# Fitting a nanobody to a PilZ domain

The target, a PilZ domain-containing protein from Geobacteraceae, offers a chemically mixed surface. Hydrophobic side chains lie among charged residues and backbone groups that need hydrogen-bond partners. A binder must cover the former without crowding them or stranding the latter. All structures and outcomes here are computational predictions, with no experimental measurements behind them.

Target sequence: MYKEKRNFARLALHAKANIHVDDEMVEAEVENLSMKGVFVTSARKMEIEDKVSVTIYHTLTPQILCDLKAKVVRVTDRGMGLQFEKTLLD

Starting nanobody (VHH): QVQLVESGGGLVQAGDSLRLSCAASGRTSNILVMGWFRQAPGKERERVASILWSNDDTDYADSVKGRFTISRDNAKRTLYLQMNTLKPEDTAVYYCAALLPGDPTYWGQGTQVTVSS

Computed backbone of the complex, before any changes:
């Protein structure tokens, strides 16, 4: 039995994101992470073009995975898409 | 700590292919991202290709898109760069890089690629 089918992007990351703009902070669940951005699910949303600071961290072994600047580029009923100012590895 | 060792560089002719390898050893379990960078004489180091280790999402510099392919073998902790249709302007020292959470970027010592016309 080939076992790779279970975990793709989820990859057992179990990750959350803290998103800061000014004095506001939103905690969200990471749904997709890529070299250029992240999509998070959250009841609270910001507005397209908002510039934010994003800290992504692993929830099981509390550990910051990355901490970087981004811009809100997509907002949906479920959450929002953030585009990083630089890729994860620059 | 992580150690990165590149191999596979050499002298080739324009139009040839070459495959680079980067072996990662040490505390490699938490690699988040790996990539290839290159530096030609008199130029700044530039990103060539990168891959997110968890889901294989990739990103390429425009100058190599369609010609180079980054890939990895997780079991061997090895990163690859398949370079096709090489051009003289691809001549550079190629570096492997790894990002682990909480650490500065790790770099290999580089491997020379020289493409003659």
């Amino acid at each position: 039995m080939y076992k790779e089918k279970r975990n793709f992007a989820r990859l057992a990351l179990h990750a959350k994101a803290n998103i800061h703009v000014d004095d506001e902070m939103v905690e969200a669940e990471v749904e997709n992470l890529s070299m250029k951005g992240v999509f998070v699910t959250s009841a609270r949303k910001m507005e397209i073009e908002d510039k934010v600071s994003v800290t992504i961290y692993h929830t099981l072994t509390p550990q910051i995975l990355c901490d970087l600047k981004a811009k809100v580029v997509r907002v949906t009923d479920r959450g929002m898409g953030l585009q990083f100012e630089k890729t994860l590895l620059d | 700590q992580v150690q990165l060792v590149e191999s596979g560089g050499g002298l080739v002719q324009a139009g040839d292919s070459l495959r680079l390898s980067c072996a990662a050893s040490g505390r490699t379990s938490n690699i988040l991202v790996m990539g290839w960078f290159r530096q030609a004489p008199g130029k700044e180091r530039e990103r060539v290709a990168s891959i997110l280790w968890s889901n294989d999402d990739t990103d390429y510099a425009d100058s190599v898109k369609g010609r180079f392919t980054i890939s990895r073998d997780n079991a061997k902790r090895t990163l690859y760069l398949q370079m096709n249709t090489l051009k003289p302007e691809d001549t550079a020292v190629y570096y492997c890089a790894a990002l682990l959470p909480g650490d500065p970027t790790y770099w290999g010592q580089g491997t020379q690629v020289t493409v003659s016309s």

Numbering runs sequentially along each chain rather than following an antibody scheme. Initially, the binder's V33 and L52 pack around target M35 and L88, and framework F37 meets target L89 and D90. In CDR2, N55 and D57 hydrogen-bond to the target backbone, while D59 forms a salt bridge with target K36. P101 in CDR3 rests on target Q63 and L65.

Every replacement is in the binder. Each variant is built on and compared with the baseline, the best design up to that point.

## Variant 1: L52Y and N55L

Both replacements fall in CDR2. L52 packs against target L33, S34, M35 and L88, while N55 touches target L11 and hydrogen-bonds to the L33 backbone.

The calculation strongly disfavors the pair, and no reliable binding arrangement emerges. Tyrosine may be too bulky, and a leucine side chain cannot reproduce asparagine's hydrogen bond. Either could be responsible.

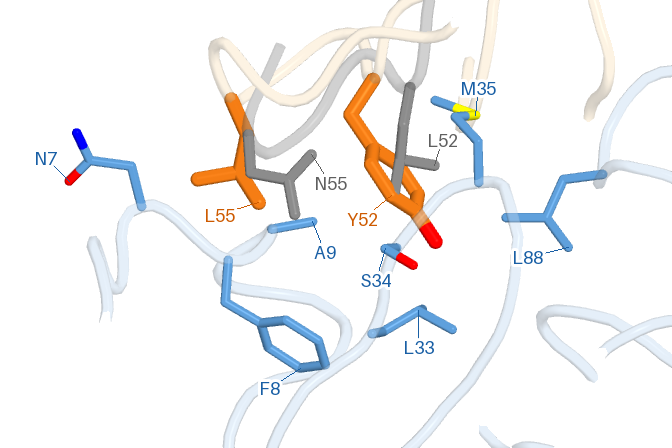
L52Y and N55L near target L33, S34, M35 and L88, with old side chains in gray, new ones in orange and target residues in blue. In every panel, a dashed line is a polar contact in that particular model; the text goes by what most predictions agree on, which may be fewer bonds.

## Variant 2: S29D and S54A

S29 in CDR1 has no persistent target contact, and S54 in CDR2 only grazes target F8, L11 and L13.

The ranking is essentially unchanged, so the baseline stands. Neither new residue engages the target steadily, although binder S50 now packs on target M35. Both positions appear peripheral in this pose.

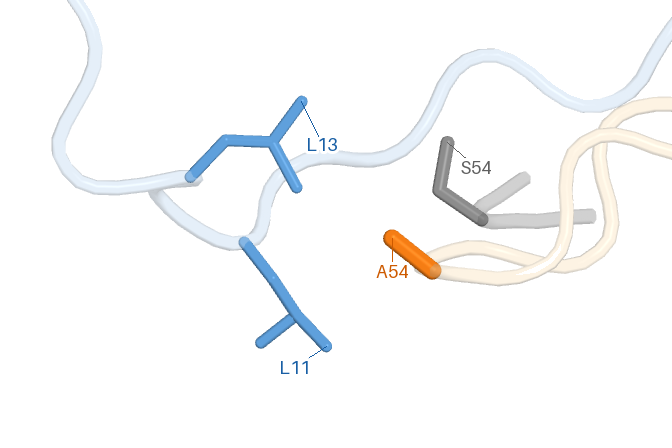
S54A beside target L11 and L13.

## Variant 3: T58L and L99I

T58 in CDR2 lightly touches target M35, and L99 in CDR3 brushes target L88 and L89.

A large predicted loss follows, with no dependable pose. Such faint original contacts do not explain it. One of these residues may help shape its loop, but the pair cannot tell us which.

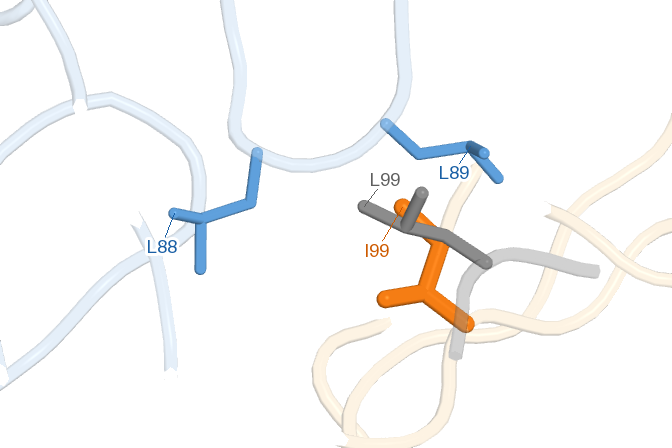
L99I with target L88 and L89.

## Variant 4: W53L

W53 in CDR2 carries a large aromatic ring yet makes no steady contact with the target.

The predicted effect is positive, and W53L enters the baseline. The pose shifts, and target F8 now packs against L53 as well as binder A24, I31 and M34. The smaller leucine probably opens room for the phenyl ring to settle among these nonpolar side chains.

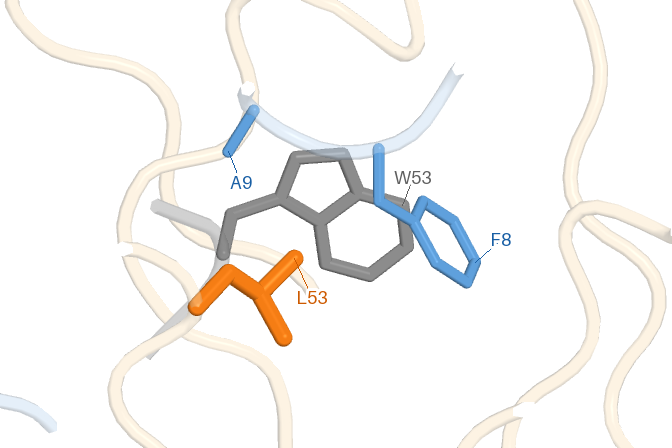
W53L next to target F8 and A9.

## Variant 5: A97I

A97, at the base of CDR3, only just reaches target L89.

This variant ranks worse and is dropped. I97 packs on L89, as does binder R47, but binder F37 loses target D90. The added bulk may displace the target's terminal residues, so closer contact at one point costs contact at another.

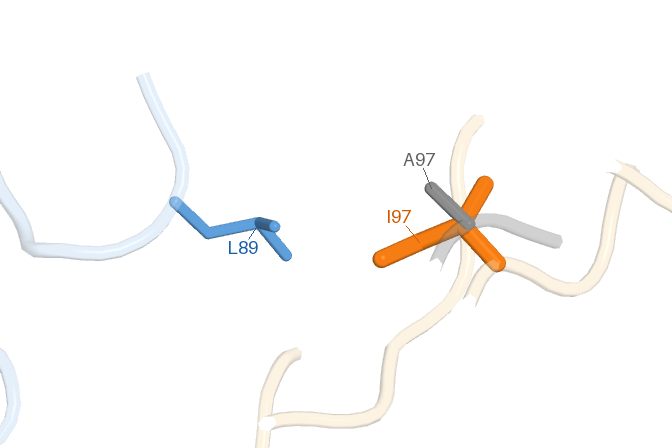
A97I with target L89.

## Variant 6: T28Q and L99F

In the current pose, T28 in CDR1 hydrogen-bonds to the backbone of target N7 and forms a main-chain hydrogen bond with A9. L99 still skims target L88 and L89.

The predicted effect is strongly negative, and the complex cannot be modelled with confidence. Both variants altering L99 have now behaved this way, suggesting that leucine's shape matters, though each carries a second replacement.

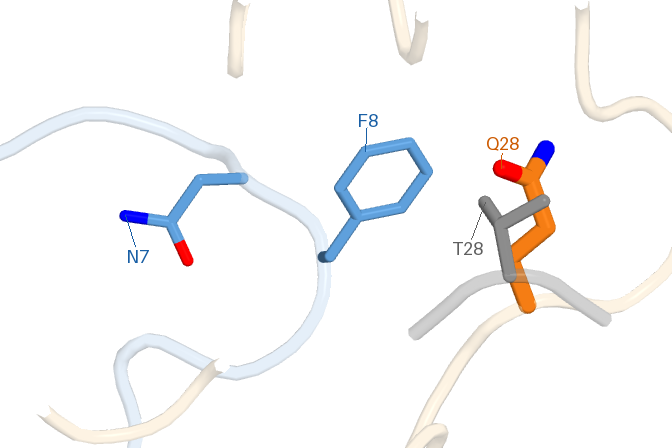
T28Q near target N7 and F8.

## Variant 7: D103N

D103 in CDR3 has no lasting target contact. Asparagine keeps its approximate shape while removing its charge.

The calculation is indifferent, and the baseline is retained. N103 grazes target L65, C66 and D67, binder G102 forms a backbone hydrogen bond with target I64, and binder N74 packs on target F8. These additions bring no evident net benefit.

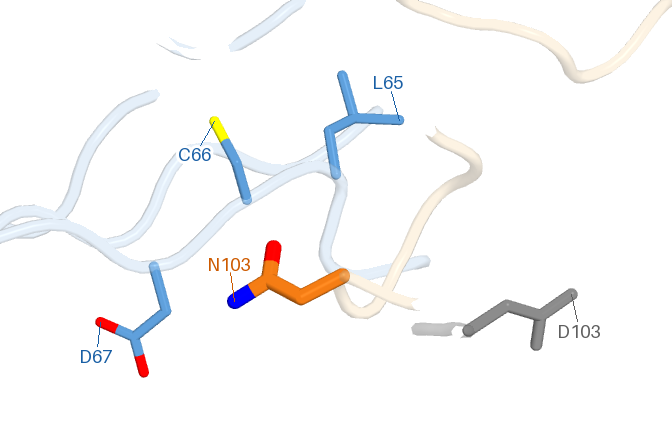
D103N near target L65, C66 and D67, with the old binder laid onto the new pose.

## Variant 8: T28V and P101Q

Valine removes the hydroxyl from T28, which hydrogen-bonds to target N7 and A9. Glutamine replaces P101, the CDR3 residue lying on target Q63 and L65.

The result is a predicted loss, and neither is kept. V28 packs on target N7 and F8 without the former hydrogen bonds, while Q101 only brushes Q63, I64 and L65. Binder N74 gains contact with F8, but lost hydrogen bonding or looser CDR3 packing may outweigh that.

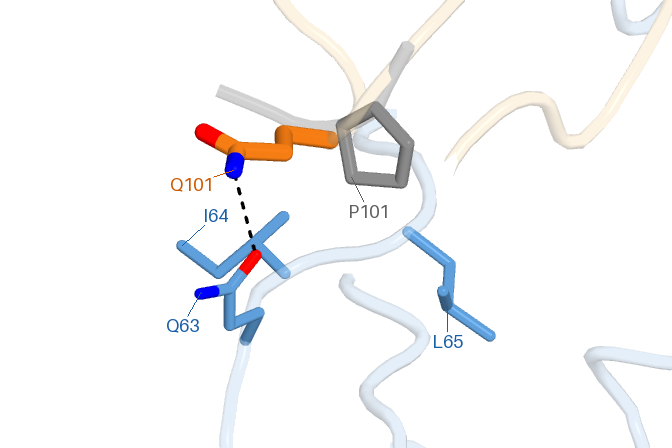
P101Q beside target Q63, I64 and L65.

## Variant 9: I51S and L53W

I51 in CDR2 makes glancing contact with target M35. L53, which packs on target F8, returns to tryptophan.

The calculation disfavors this combination. S51 still grazes M35, but the pose shifts, W53 finds no steady partner, and binder A24, I31 and M34 all lose F8. This mirrors variant 4 and supports keeping L53, although I51S may also contribute.

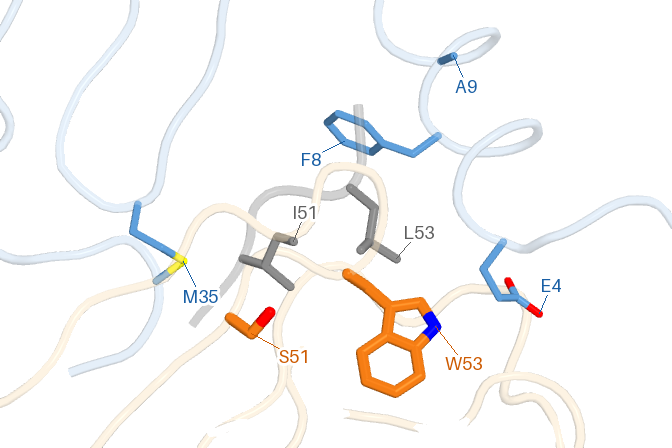
L53W and I51S with target E4, F8, A9 and M35.

## Variant 10: L52Y

Here tyrosine alone replaces L52, the leucine set against target L33, S34, M35 and L88.

The variant ranks far worse and yields no trustworthy pose. L52Y is therefore sufficient for a large predicted loss on this baseline. A rigid ring tipped with a hydroxyl probably cannot fit where the compact leucine does.

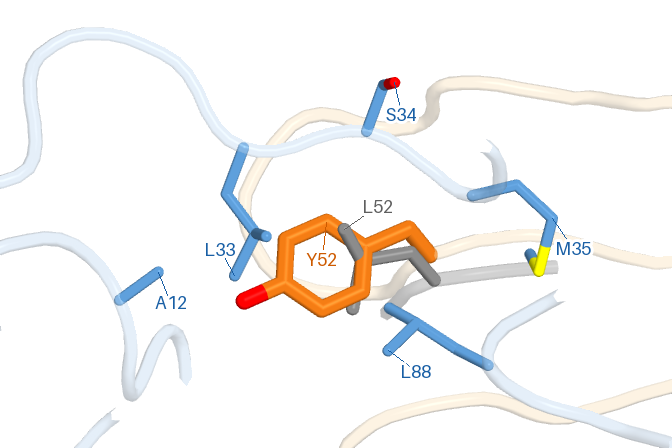
L52Y among target A12, L33, S34, M35 and L88.

## Variant 11: S50L

S50, at the start of CDR2, packs on target M35 in the baseline.

The predicted effect is negative, so serine stays. L50 reaches both M35 and L89, and binder L99 also packs on L89. However, binder L52 loses M35, and D59 loses its packing on target K36. The larger side chain seems to compete with its neighbors for space.

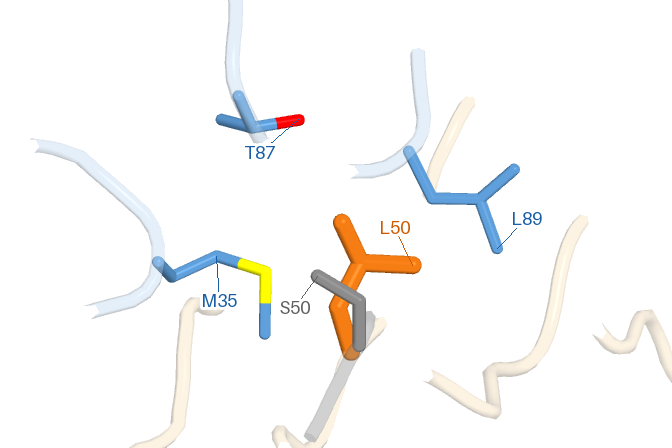
S50L with target M35, T87 and L89.

## Variant 12: S29D and P104K

S29 now lightly touches the target loop from N7 to R10. P104 in CDR3 has no steady target contact.

The pair gives a predicted gain and joins the baseline. D29 forms a backbone-to-backbone hydrogen bond with target R10, while K104 has no stable partner. Binder N74 packs on target F8 and G102 hydrogen-bonds to the I64 backbone, though D59 loses packing on K36.

Aspartate may suit the arginine's positive surroundings, or removing proline may let CDR3 adjust. Neither replacement can take sole credit, particularly since S29D was part of a neutral variant in the earlier pose.

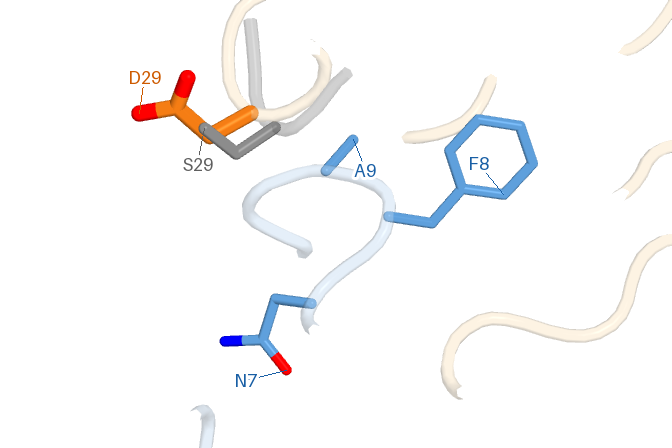
S29D near target N7, F8 and A9.

## Variant 13: I31W and P101V

I31 in CDR1 packs on target F8, and P101 packs on target Q63 and L65.

This pair ranks worse and is set aside. Both new residues keep the same partners, while binder L53 loses a contact it had with target A9. Tryptophan may crowd the space around F8, but the contacts leave the cause uncertain.

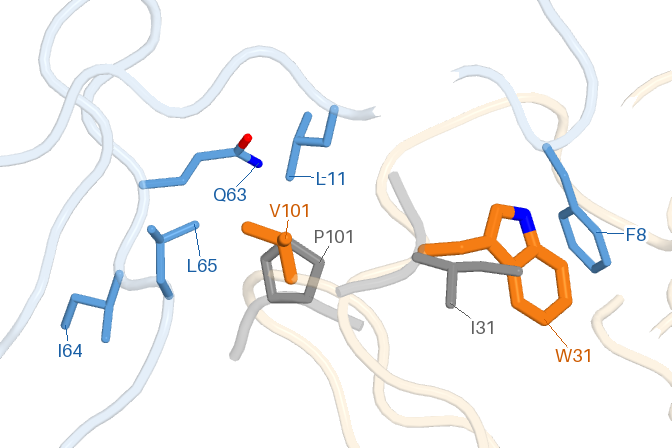
P101V and I31W with target F8, L11, Q63, I64 and L65.

## Variant 14: D103N

On the present baseline, D103 grazes target L65, C66 and D67, placing one acidic residue near another.

The predicted effect of asparagine is neutral, and it is not adopted. N103 hydrogen-bonds to the D67 backbone, but binder S50 loses packing on target M35. The gain and loss may offset each other.

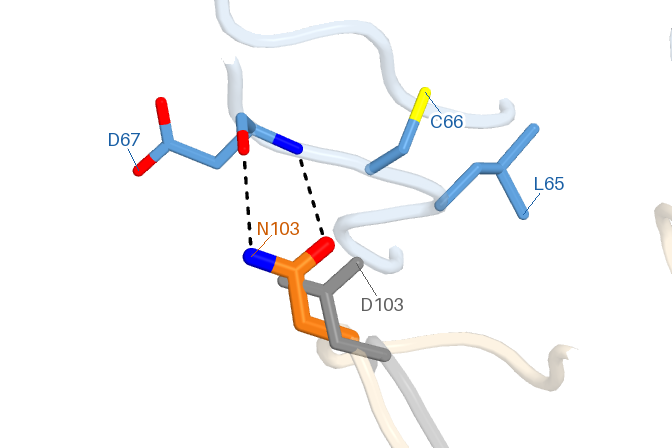
D103N alongside target L65, C66 and D67.

## Variant 15: L52F and S54N

L52 lies against target L33, S34, M35 and L88, and S54 brushes target L11 and L13.

The pair is disfavored by the calculation. F52 retains only L33, binder D59 loses M35, and L53 loses A9. N54 gains a backbone-mediated hydrogen bond with target R10 and packs on L13, while binder A97 and L99 close on the target's L88–L89 segment. Together with L52Y, this suggests that aromatic rings fit position 52 poorly, though S54N is not tested separately.

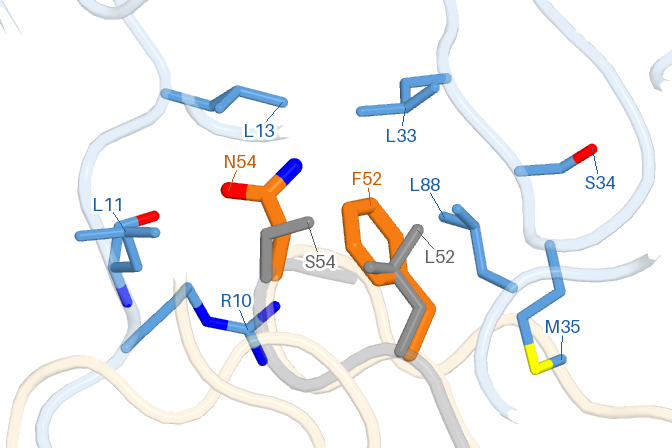
L52F and S54N near target R10, L11, L13, L33, S34, M35 and L88.

## Variant 16: S54I and P101F

Larger hydrophobic residues replace S54, which skims target L11 and L13, and P101, which rests on target Q63 and L65.

The ranking hardly moves, leaving the baseline in place. I54 only grazes target L11 and L33, while F101 keeps proline's partners and adds A9. Binder G102 hydrogen-bonds to the L65 backbone and T105 packs on L89, but L53 loses A9. Position 101 apparently has room for a ring, with no clear advantage in this pairing.

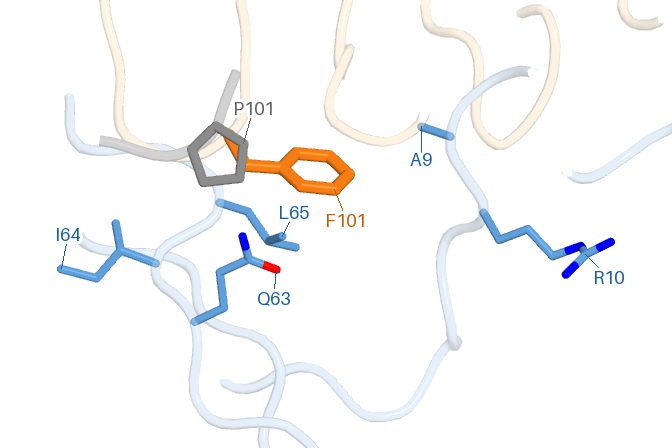
P101F with target A9, R10, Q63, I64 and L65.

## Variant 17: V33A and D103N

V33 in CDR1 packs on target M35, L88 and L89. D103 lightly touches target L65, C66 and D67.

The calculation favors this pair, which becomes the baseline. A33 keeps only M35, while N103 packs on C66 and hydrogen-bonds to the D67 backbone. Binder A97 now packs on target L89, L99 on L88 and D59 on K36, although L52 loses L88 and L53 loses A9.

Trimming valine may let the target's leucines settle against CDR3. Because D103N alone is neutral on the same baseline, the gain probably depends on V33A, either by itself or in combination.

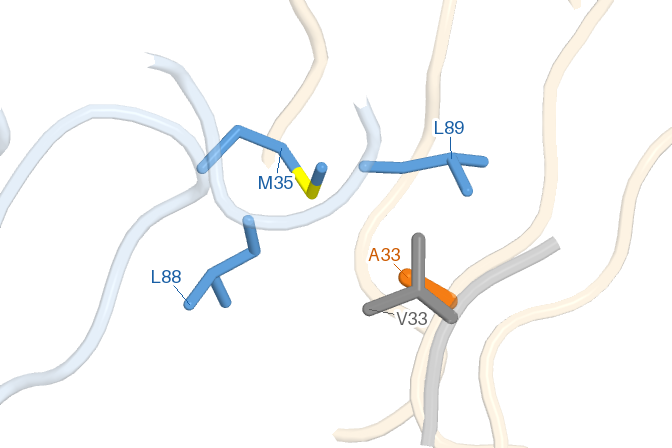
V33A with target M35, L88 and L89.

## Variant 18: G35S and S50A

G35, at the end of CDR1, just reaches target L89. S50 now only brushes target M35.

The predicted loss is large, and both are discarded. S35 packs on L89, A50 packs on M35, and binder R47 hydrogen-bonds to target T87 and the L88 and L89 backbone. Meanwhile, binder F37 loses D90, D59 loses packing on K36, and L99 loses L88. A side chain at position 35 may push the target's tail aside, though S50A could share responsibility.

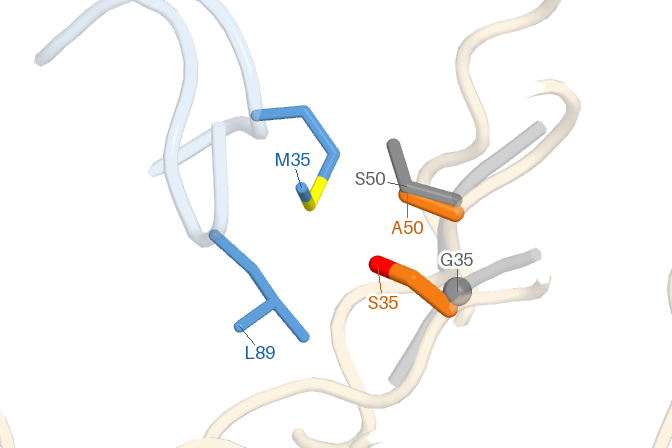
S50A and G35S near target M35 and L89.

## Variant 19: T28S

T28 now makes only light contact with target N7, F8 and A9.

Serine ranks about the same, so threonine remains. S28 grazes the same residues, suggesting that threonine's methyl group contributes little in this pose.

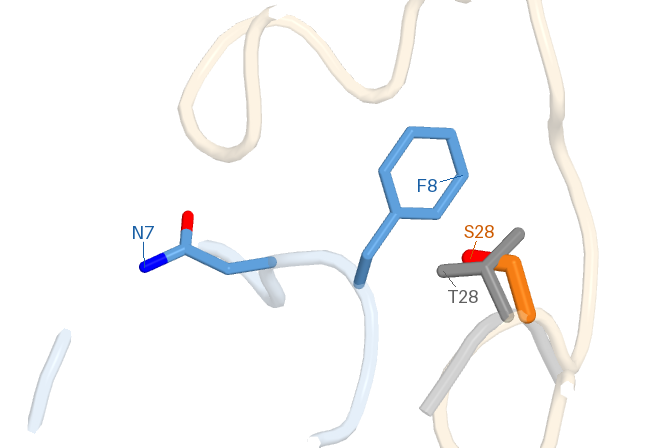
T28S beside target N7 and F8.

## The resulting design

The best design is variant 17, carrying S29D, V33A, W53L, D103N and P104K. It ranks far better than the start in the calculation, and its predicted interface is moderately confident.

Final sequence: QVQLVESGGGLVQAGDSLRLSCAASGRTDNILAMGWFRQAPGKERERVASILLSNDDTDYADSVKGRFTISRDNAKRTLYLQMNTLKPEDTAVYYCAALLPGNKTYWGQGTQVTVSS

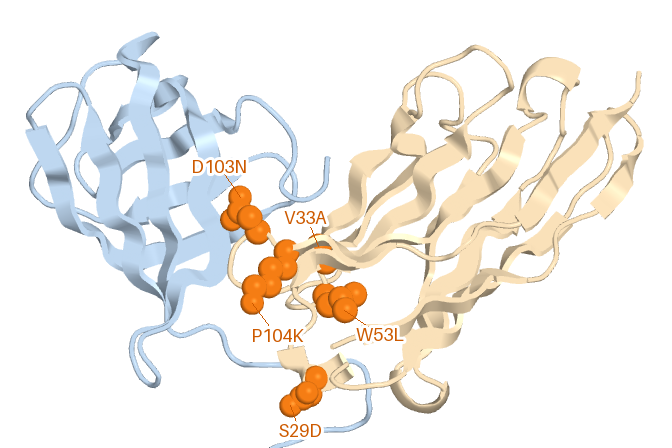
The final complex, with the target in pale blue, the binder in pale orange and side chains that differ from the start as orange spheres.

## What this target wants from a binder

The predictions favor room for the target's hydrophobic side chains. Target F8 sits among binder A24, I31, M34 and L53, joined by framework R72, N74 and R77, and leucine is preferred to tryptophan at position 53. Around target M35, L88 and L89, the favored arrangement has leucines at 52 and 99, F37 alongside, and small residues at 33, 35, 50 and 97.

Polar contacts border this packing. Binder N55 and D57 hydrogen-bond to the backbone of target L33 and M35, and acidic D59 pairs with target K36. Along the target's Q63–D67 strand, binder L32 and P101 provide packing, while G102 and neutral N103 bond to the backbone. D29 and K104 are favored as a pair, with their separate roles unresolved.

The predictions argue against aromatics at 52 and extra bulk at 50 or 97, and less directly against altering G35 or L99. At this site, a new contact is of doubtful value whenever it displaces an existing one.